Side-chain choices in a minibinder against cyclin-dependent kinase 5 activator 1-like

The target is cyclin-dependent kinase 5 activator 1-like from Bufo.

Target sequence: MADNQPKKSRKRRHCCPDLPAKRHLLDPPQSSQRRLVLYTPSSELLRCLGRFLQKRCYKLDLSATLPIGWLRNIDNFLLYNRYQPESFLSSGSVVFLYMLCRDLISPEADSIRQLQVSFLTCYYISHCYIGNELGYPETPFLVGSSRTAFWDRCLSYISIMSSKMMEINDNRQVYSETLAELKAEGR

Starting binder sequence: MPIDEKRQLQLQYLILDLKIQKAEWEMKKARKAGDEERYEKANAKAERVKEIRQEVKDILDAD

Here is the predicted structure of the unmutated complex.
């Protein structure tokens, strides 16, 4: 039974059992667990992503929060300039971005800029594929790359990753495993 | 056309192609669930994206 946290306002409950959803979604251990295995907020997943990059890029003295700041700054730019109607950063999009970074970000990056170039390219591809708009301005993602170099890198990354991009979208098990990997990076 | 414009269009073509595949997969899920409204939304999206993909292809082919 899944509705264990219906803490609602008192006196009126009525037609809003809160969450009108249909379902069945997964609950074994109920395990029981007192603590359910539940949805992880995007802010926690972002923290885990920063830790992953910090550990992967061992040659850099990287703050785990610095790359997350780059993501938020671009997200705010796109919102403020109305290129998107809501924040792109969600649990699903962060897991997708992690999947790209896991396979594309080199541990041999020798500078913060090298990391930023490849990381923001992964972020641009994530917007283009997951986002609801048909195009996004590339300028905030360029990080000093010429446009030709940036587009070539996007094409190269898509060539490498297209099967996995579809698979994580099409296969709930693959998504769940990727999410668990990302959560483990935050330990 | 300039080379960076061509590469941008090539990327757009690939992304549109992936989005069509994603919409078609959504159509399959909606049909399996018996959800006709969800099916029609995904179908309309797939058809709109196909039109845009064809426009991009026409530009690329004219080069």
């Amino acid at each position: 039974m899944a509705d264990n946290q219906p803490k609602k306002s008192r006196k009126r409950r009525h037609c809003c059992p809160d969450l009108p959803a249909k379902r069945h979604l997964l609950d074994p251990p109920q395990s029981s667990q007192r603590r359910l295995v539940l949805y992880t907020p995007s802010s926690e997943l972002l923290r885990c992503l920063g830790r992953f990059l910090q550990k992967r890029c061992y040659k850099l003295d990287l703050s785990a929060t610095l790359p997350i700041g780059w993501l938020r700054n671009i997200d705010n730019f796109l919102l403020y300039n109305r290129y998107q109607p809501e924040s792109f950063l969600s649990s699903g999009s962060v897991v997708f971005l992690y999947m790209l970074c896991r396979d594309l970000i080199s541990p041999e990056a020798d500078s913060i800029r090298q990391l930023q170039v490849s990381f923001l390219t992964c972020y641009y591809i994530s917007h283009c594929y997951i986002g609801n708009e048909l195009g996004y301005p590339e300028t905030p993602f360029l990080v000093g790359s010429s446009r030709t170099a940036f587009w070539d890198r996007c094409l190269s990354y898509i060539s490498i990753m297209s099967s996995k991009m579809m698979e994580i979208n099409d296969n709930r098990q693959v998504y769940s495993e990727t999410l668990a990997e990302l959560k483990a990076e935050g330990r | 056309m300039p080379i960076d414009e061509k590469r941008q269009l090539q990327l757009q073509y690939l992304i549109l192609d992936l989005k069509i595949q994603k919409a078609e997969w959504e159509m399959k899920k909606a049909r399996k669930a018996g959800d006709e409204e969800r099916y029609e939304k995904a179908n309309a999206k797939a058809e709109r994206v196909k039109e845009i993909r064809q426009e991009v292809k026409d530009i690329l082919d004219a080069d």

Every structure and effect described here rests on a computed prediction of the interface, not on measurement.

Candidate 1, p.Leu18Ile + p.Ile52Tyr, ranks far lower than the starting binder, which remains the incumbent, the best design so far. Originally, binder Leu18 in the first helix rests against target Tyr129 and Met166, while Ile52 in the second meets target Leu134. The mutant cannot be placed reliably, so contacts cannot show whether altered branching or added bulk is responsible.

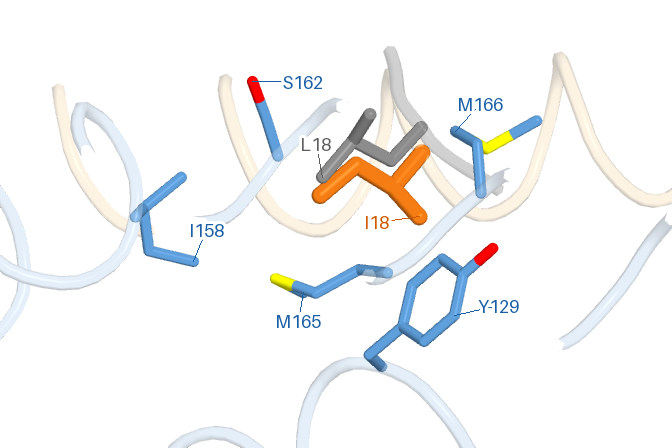
The p.Leu18Ile mutation, overlaid on the earlier pose near target Tyr129 and Met166, with the old side chain gray, the new one orange and target residues blue. Here and below, any dashes link polar atoms that lie close in one sampled model; a bond that most other predictions lack is treated as absent in the text.

Candidate 2, p.Arg7Ala + p.Ile52Phe, is predicted to be very harmful. Binder Arg7 forms a salt bridge with target Asp152 and lies against Trp151 and Leu155. Alanine has neither the charge nor the reach for this, a plausible cause, though no dependable pose emerges and the phenylalanine may contribute.

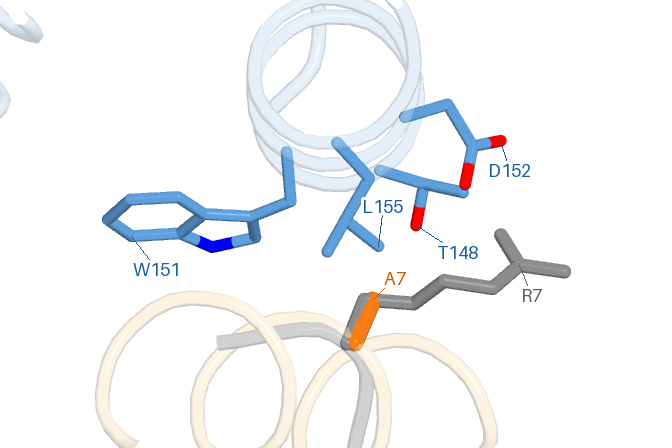
The p.Arg7Ala mutation, overlaid on the earlier pose near target Trp151, Asp152 and Leu155.

With candidate 3, p.Asp4Gln + p.Ile15Leu, predicted binding is greatly reduced. In the incumbent, Asp4 touches target Arg147 and Thr148, and Ile15 touches target Cys128 and Ile158. Lost charge or altered shape could matter, but the mutant's placement is too uncertain to tell.

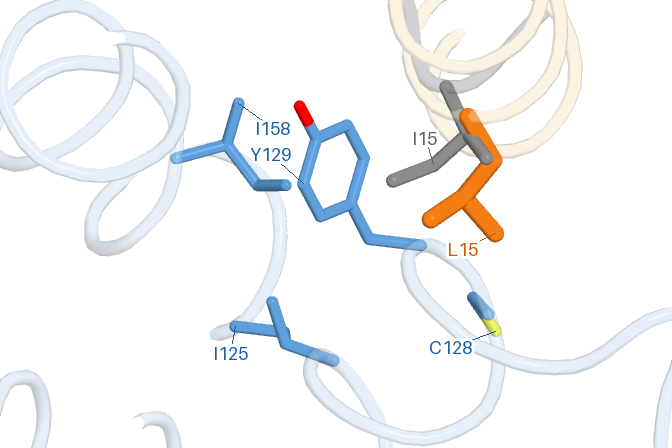
The p.Ile15Leu mutation, overlaid on the earlier pose near target Cys128 and Ile158.

Candidate 4, p.Asp4Leu + p.Arg7Tyr, ranks far lower. The binder docks differently: its Tyr7 lies against target His24, Met166, Asn169 and Asp170, and its Leu4 only grazes Asp170. The original charged residues may help hold this end of the helix beside target Arg147 and Asp152.

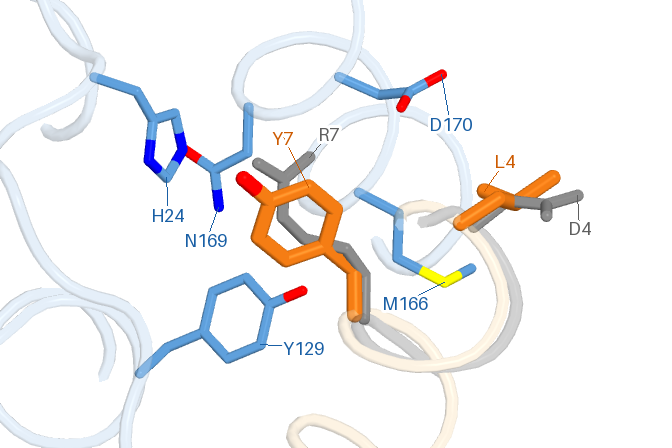
The p.Asp4Leu + p.Arg7Tyr mutations near target His24, Met166 and Asp170, with the old binder overlaid on the new pose.

For candidate 5, p.Leu11Phe + p.Lys29Arg, predicted affinity increases greatly, making it the incumbent. Binder Phe11 keeps leucine's contacts with target Trp151, Cys154, Leu155 and Ile158 and also reaches Tyr124, Ile125 and Cys128. The larger ring appears to fill a hydrophobic pocket between target helices more completely. Binder Arg29 hydrogen-bonds to the backbone of target Asn169, where lysine had no steady partner. As the pose shifts, binder Leu18 reaches target Ile158 and binder Lys22 bonds to the backbone of target Tyr129. Both mutations carry forward, and their contributions cannot be separated.

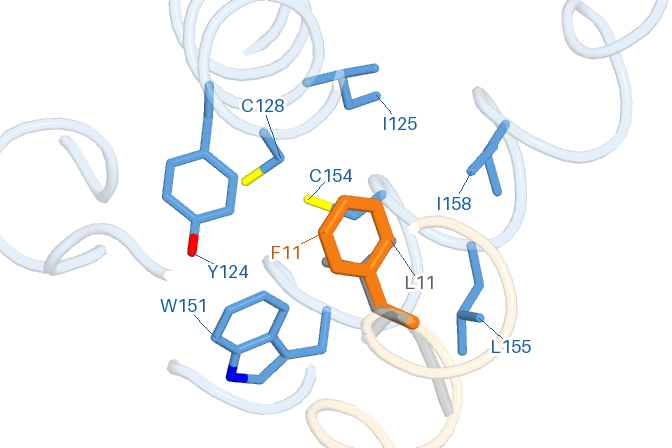
The p.Leu11Phe mutation near target Tyr124, Ile125 and Trp151, with the old binder overlaid on the new pose.

Candidate 6, p.Glu5Lys + p.Leu18Ile, is predicted to be harmful. Binder position 5 makes no lasting contact either way, and Ile18 keeps leucine's target neighbors, Tyr129, Ile158, Ser162 and Met166. However, hydrogen bonds vanish from binder Lys22 to target Tyr129 and from binder Trp25 to target Asp170. Isoleucine branches closer to the backbone and may disturb how the helix sits, although it is never tested alone.

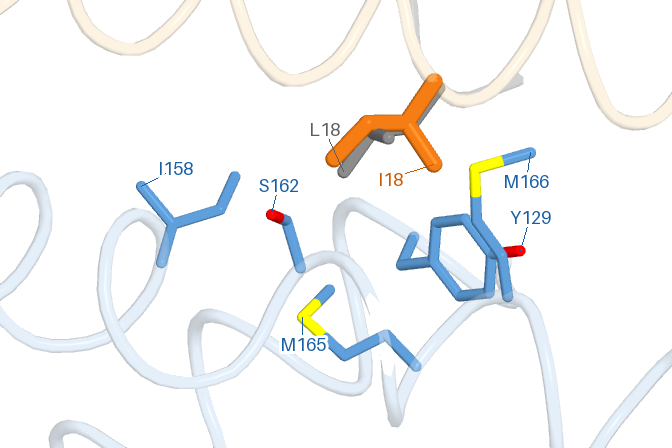
The p.Leu18Ile mutation beside target Tyr129, Ile158, Ser162 and Met166.

Candidate 7, p.Arg7Leu + p.Gln8Trp, leaves predicted binding essentially unchanged and is not kept. Binder Leu7 gives up the salt bridge to target Asp152 but still covers Trp151 and Leu155 and adds Thr148. Binder Trp8, like glutamine, leans on target Trp151. The bridge thus seems dispensable in this background, perhaps because nonpolar packing compensates.

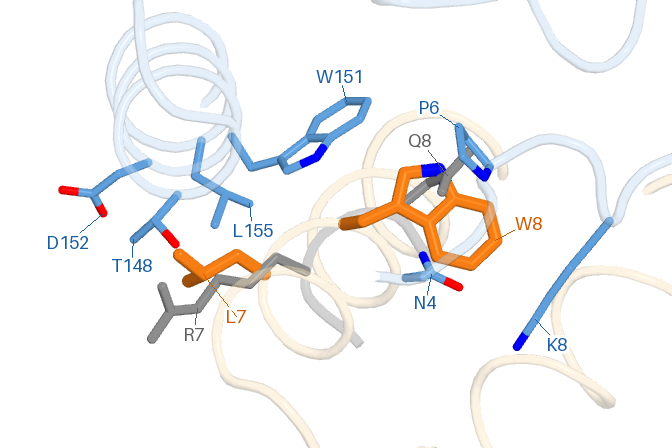
The p.Arg7Leu + p.Gln8Trp mutations beside target Thr148, Trp151, Asp152 and Leu155.

Candidate 8, p.Leu14Phe + p.Lys22Trp, ranks about level with the incumbent, which stays. Binder Phe14 extends from target Ile158 to Ser159 and Ser162. Binder Trp22 adds target Ile130 but loses the hydrogen bond to the Tyr129 backbone, while binder Trp25 loses its bond to the backbone of target Asp170. Extra packing may simply offset the lost polar contacts.

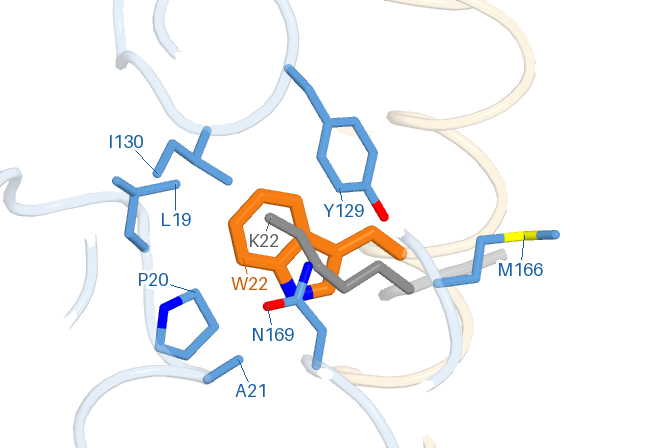
The p.Lys22Trp mutation beside target Tyr129, Ile130 and Asn169.

In candidate 9, p.Phe11Leu + p.Trp25Tyr + p.Arg29Tyr, predicted affinity decreases sharply. Binder Leu11 retains only Trp151, Cys154 and Leu155 of the target pocket. Binder Tyr25 touches target Asp170 without tryptophan's hydrogen bonds, and Tyr29 loses the link to target Asn169. Pocket filling and polar anchoring decline together, so either or both could explain the drop.

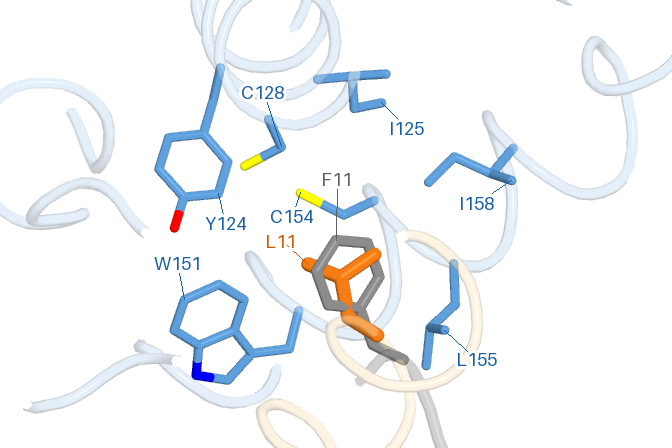
The p.Phe11Leu mutation among target Tyr124, Ile125, Trp151 and Leu155.

Candidate 10, p.Gln8Ile + p.Lys19Thr, ranks lower. Binder Ile8 still meets target Trp151, but Thr19 merely brushes target Tyr129, whereas lysine hydrogen-bonds to the target backbone at Cys128, Tyr129 and Gly131. Threonine is probably too short to reach those carbonyls. The pose also shifts, separating binder Asp4 from target Arg147 and binder Arg7 from target Trp151.

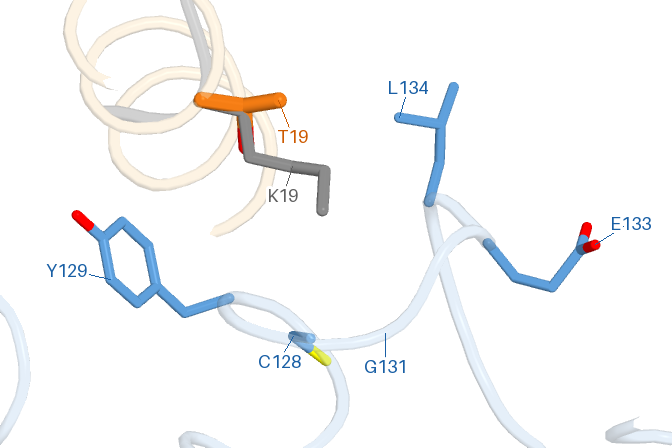
The p.Lys19Thr mutation beside target Cys128, Tyr129 and Gly131.

With candidate 11, p.Arg7Lys + p.Lys19Arg + p.Trp25Asn, predicted binding is improved, and all three mutations pass into the new incumbent. Binder Arg19 bonds to the target backbone at Cys128, Gly131 and now Glu133, while resting against Tyr129. Its broad guanidinium group donates hydrogen bonds in several directions, which may suit the carbonyls exposed where a helix gives way to a loop. Binder Lys7 preserves the salt bridge to target Asp152, and the compact Asn25 keeps a hydrogen bond to target Asp170. No single mutation can take the credit.

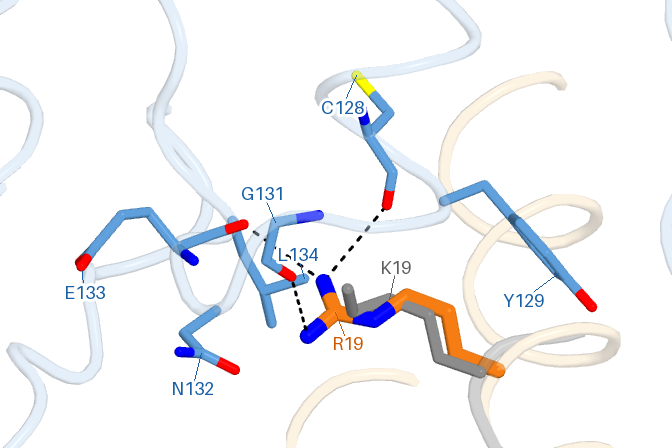
The p.Lys19Arg mutation beside target Cys128, Tyr129, Gly131 and Glu133.

Candidate 12, p.Gln8Lys + p.Gln21Glu, is predicted to be harmless but does not displace the incumbent. Binder Lys8 stays on target Trp151 and adds a salt bridge to Glu138, while binder Glu21 keeps the contact with target Met166. The new charge pair brings no evident gain, possibly because water competes for both partners.

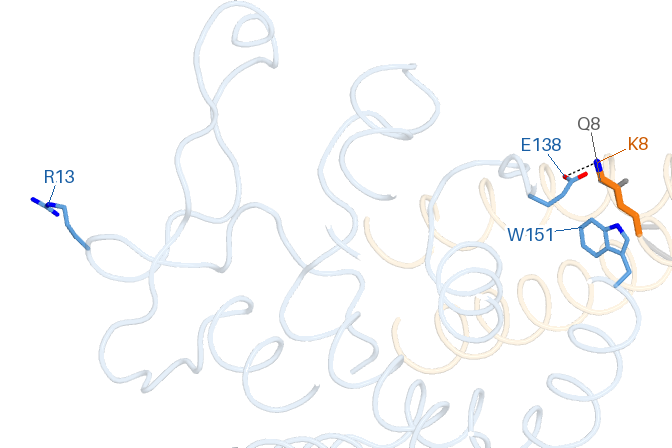
The p.Gln8Lys mutation beside target Glu138 and Trp151.

Candidate 13, p.Leu14Asp + p.Arg48Glu, ranks about the same and is set aside. Binder Asp14 only skims target Ile158, where leucine packed, and binder Ile15 and Leu18 also lose that contact. Binder Glu48 grazes target Leu134, where arginine had no stable contact. Gains from binder Gln10 to target Leu155 and binder Lys22 to target Met166 may compensate.

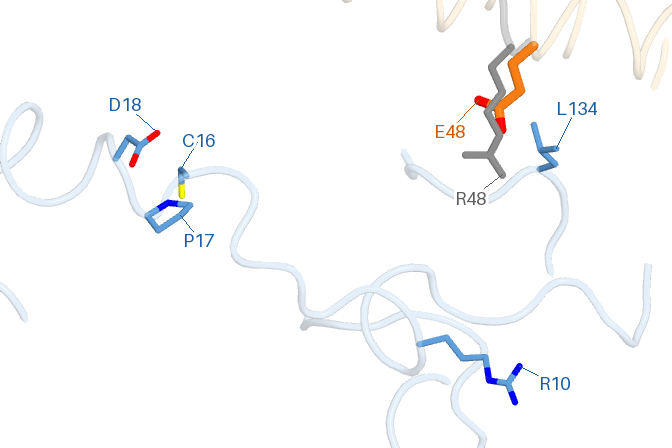
The p.Arg48Glu mutation near target Pro17, Asp18 and Leu134.

For candidate 14, p.Gln8Tyr + p.Gln10Trp + p.Lys22Tyr, predicted binding is reduced. Binder Tyr8 adds target Pro17 alongside Trp151, while Trp10, like glutamine, hardly reaches target Leu155. Binder Tyr22 lies on target Asn169 and Asp170, losing both the hydrogen bond and the packing with Tyr129. The tolerated tryptophan of candidate 8 kept that packing, which suggests it matters, though the accompanying mutations differ.

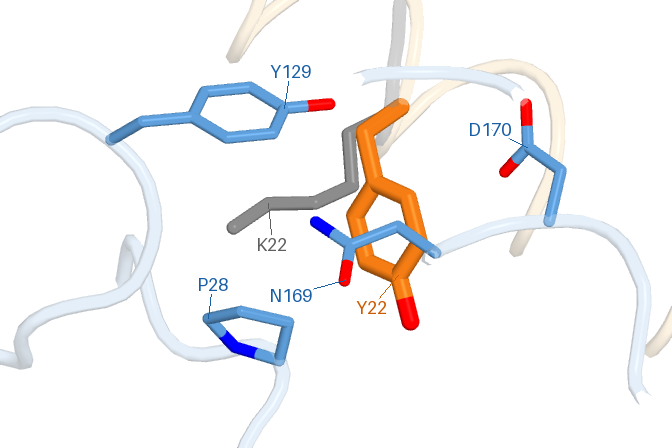
The p.Lys22Tyr mutation near target Tyr129, Asn169 and Asp170, with the old binder overlaid on the new pose.

Candidate 15, p.Gln10Arg + p.Lys45Arg, is predicted to be neutral, so the incumbent stands. Binder position 10 remains at the fringe of target Leu155, and position 45 loses a glancing contact with target Asn132. Both seem too peripheral to matter much.

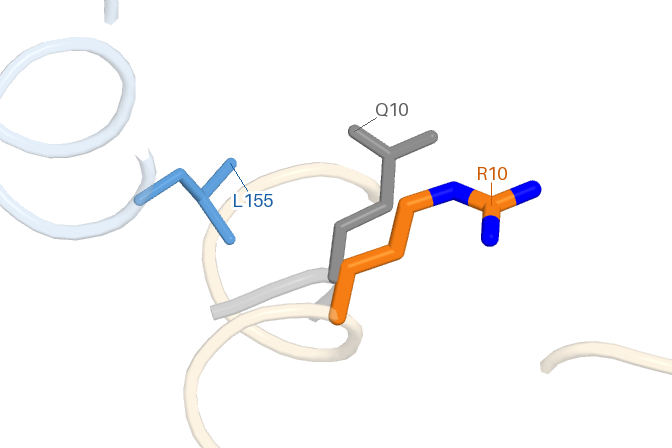
The p.Gln10Arg mutation near target Leu155.

With candidate 16, p.Ile15Val + p.Ile52Leu, predicted affinity holds roughly steady, and neither mutation is kept. The smaller binder Val15 loses target Tyr129 but retains Cys128 and Ile158, and binder Leu52 still meets target Leu134. Valine shares isoleucine's branching, unlike the leucine of candidate 3, but different backgrounds and partner mutations make that explanation tentative.

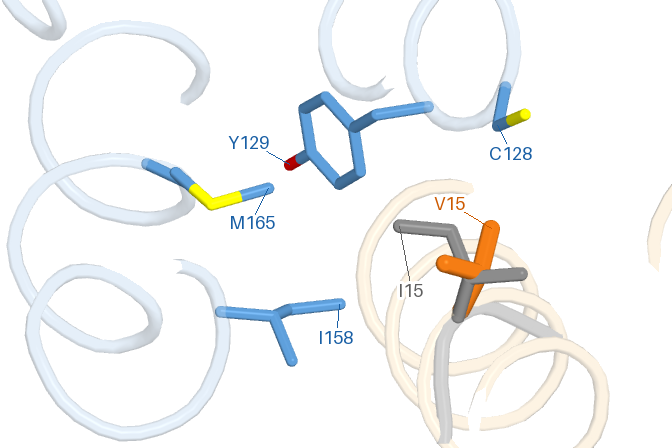
The p.Ile15Val mutation beside target Cys128, Tyr129 and Ile158.

Candidate 17, p.Asp4Glu + p.Gln8Glu, leaves predicted binding about unchanged and is not adopted. Binder Glu4 maintains the contact with target Arg147. Binder Glu8 stays on target Trp151 but approaches the like-charged Glu138, with no evident net penalty, perhaps because solvent screens the repulsion.

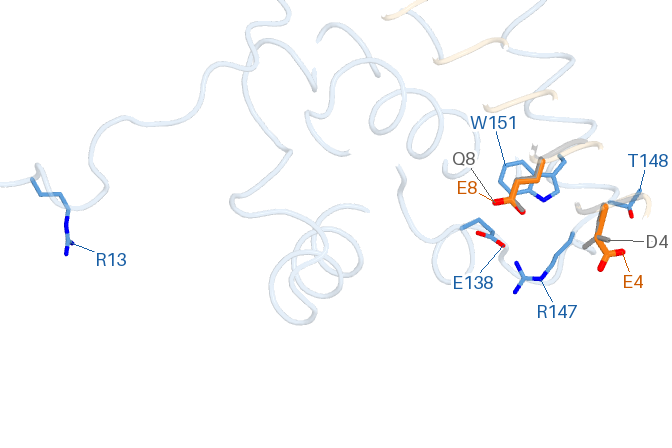
The p.Asp4Glu + p.Gln8Glu mutations beside target Glu138, Arg147 and Trp151.

The best design overall is candidate 11, which ranks far higher than the start and has a confidently predicted interface. It carries p.Arg7Lys + p.Leu11Phe + p.Lys19Arg + p.Trp25Asn + p.Lys29Arg, and in this design Arg29 forms a salt bridge with target Asp170.

Final binder sequence: MPIDEKKQLQFQYLILDLRIQKAENEMKRARKAGDEERYEKANAKAERVKEIRQEVKDILDAD

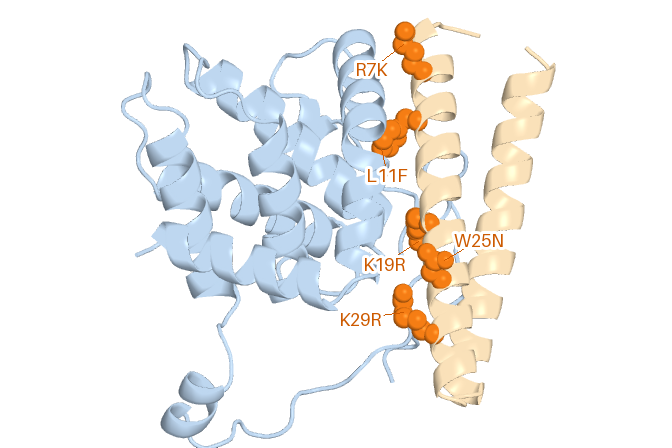
The final complex, with the target pale blue, the binder pale orange and side chains that differ from the start as orange spheres.

The predictions favor a binder whose first helix presents a hydrophobic stripe flanked by polar anchors. Binder Phe11 fills the target pocket around Tyr124 and Trp151, supported by isoleucine or valine at position 15 and leucine at 18. Long hydrogen-bond donors at binder positions 19 and 22 reach the target backbone between Cys128 and Glu133, while a donor at 25 and arginine at 29 engage target Asn169 or Asp170. Binder position 7 suits a side chain long enough to cover target Trp151, with a positive charge if it is to pair with Asp152.

Binder positions 8, 10 and 14 appear more permissive. Since mutations always come in combination, the warnings are inferences: the predictions disfavor shrinking positions 11 or 19, isoleucine at 18, alanine or tyrosine at 7, and tyrosines at 22, 25 or 29 that give up hydrogen bonds to the target.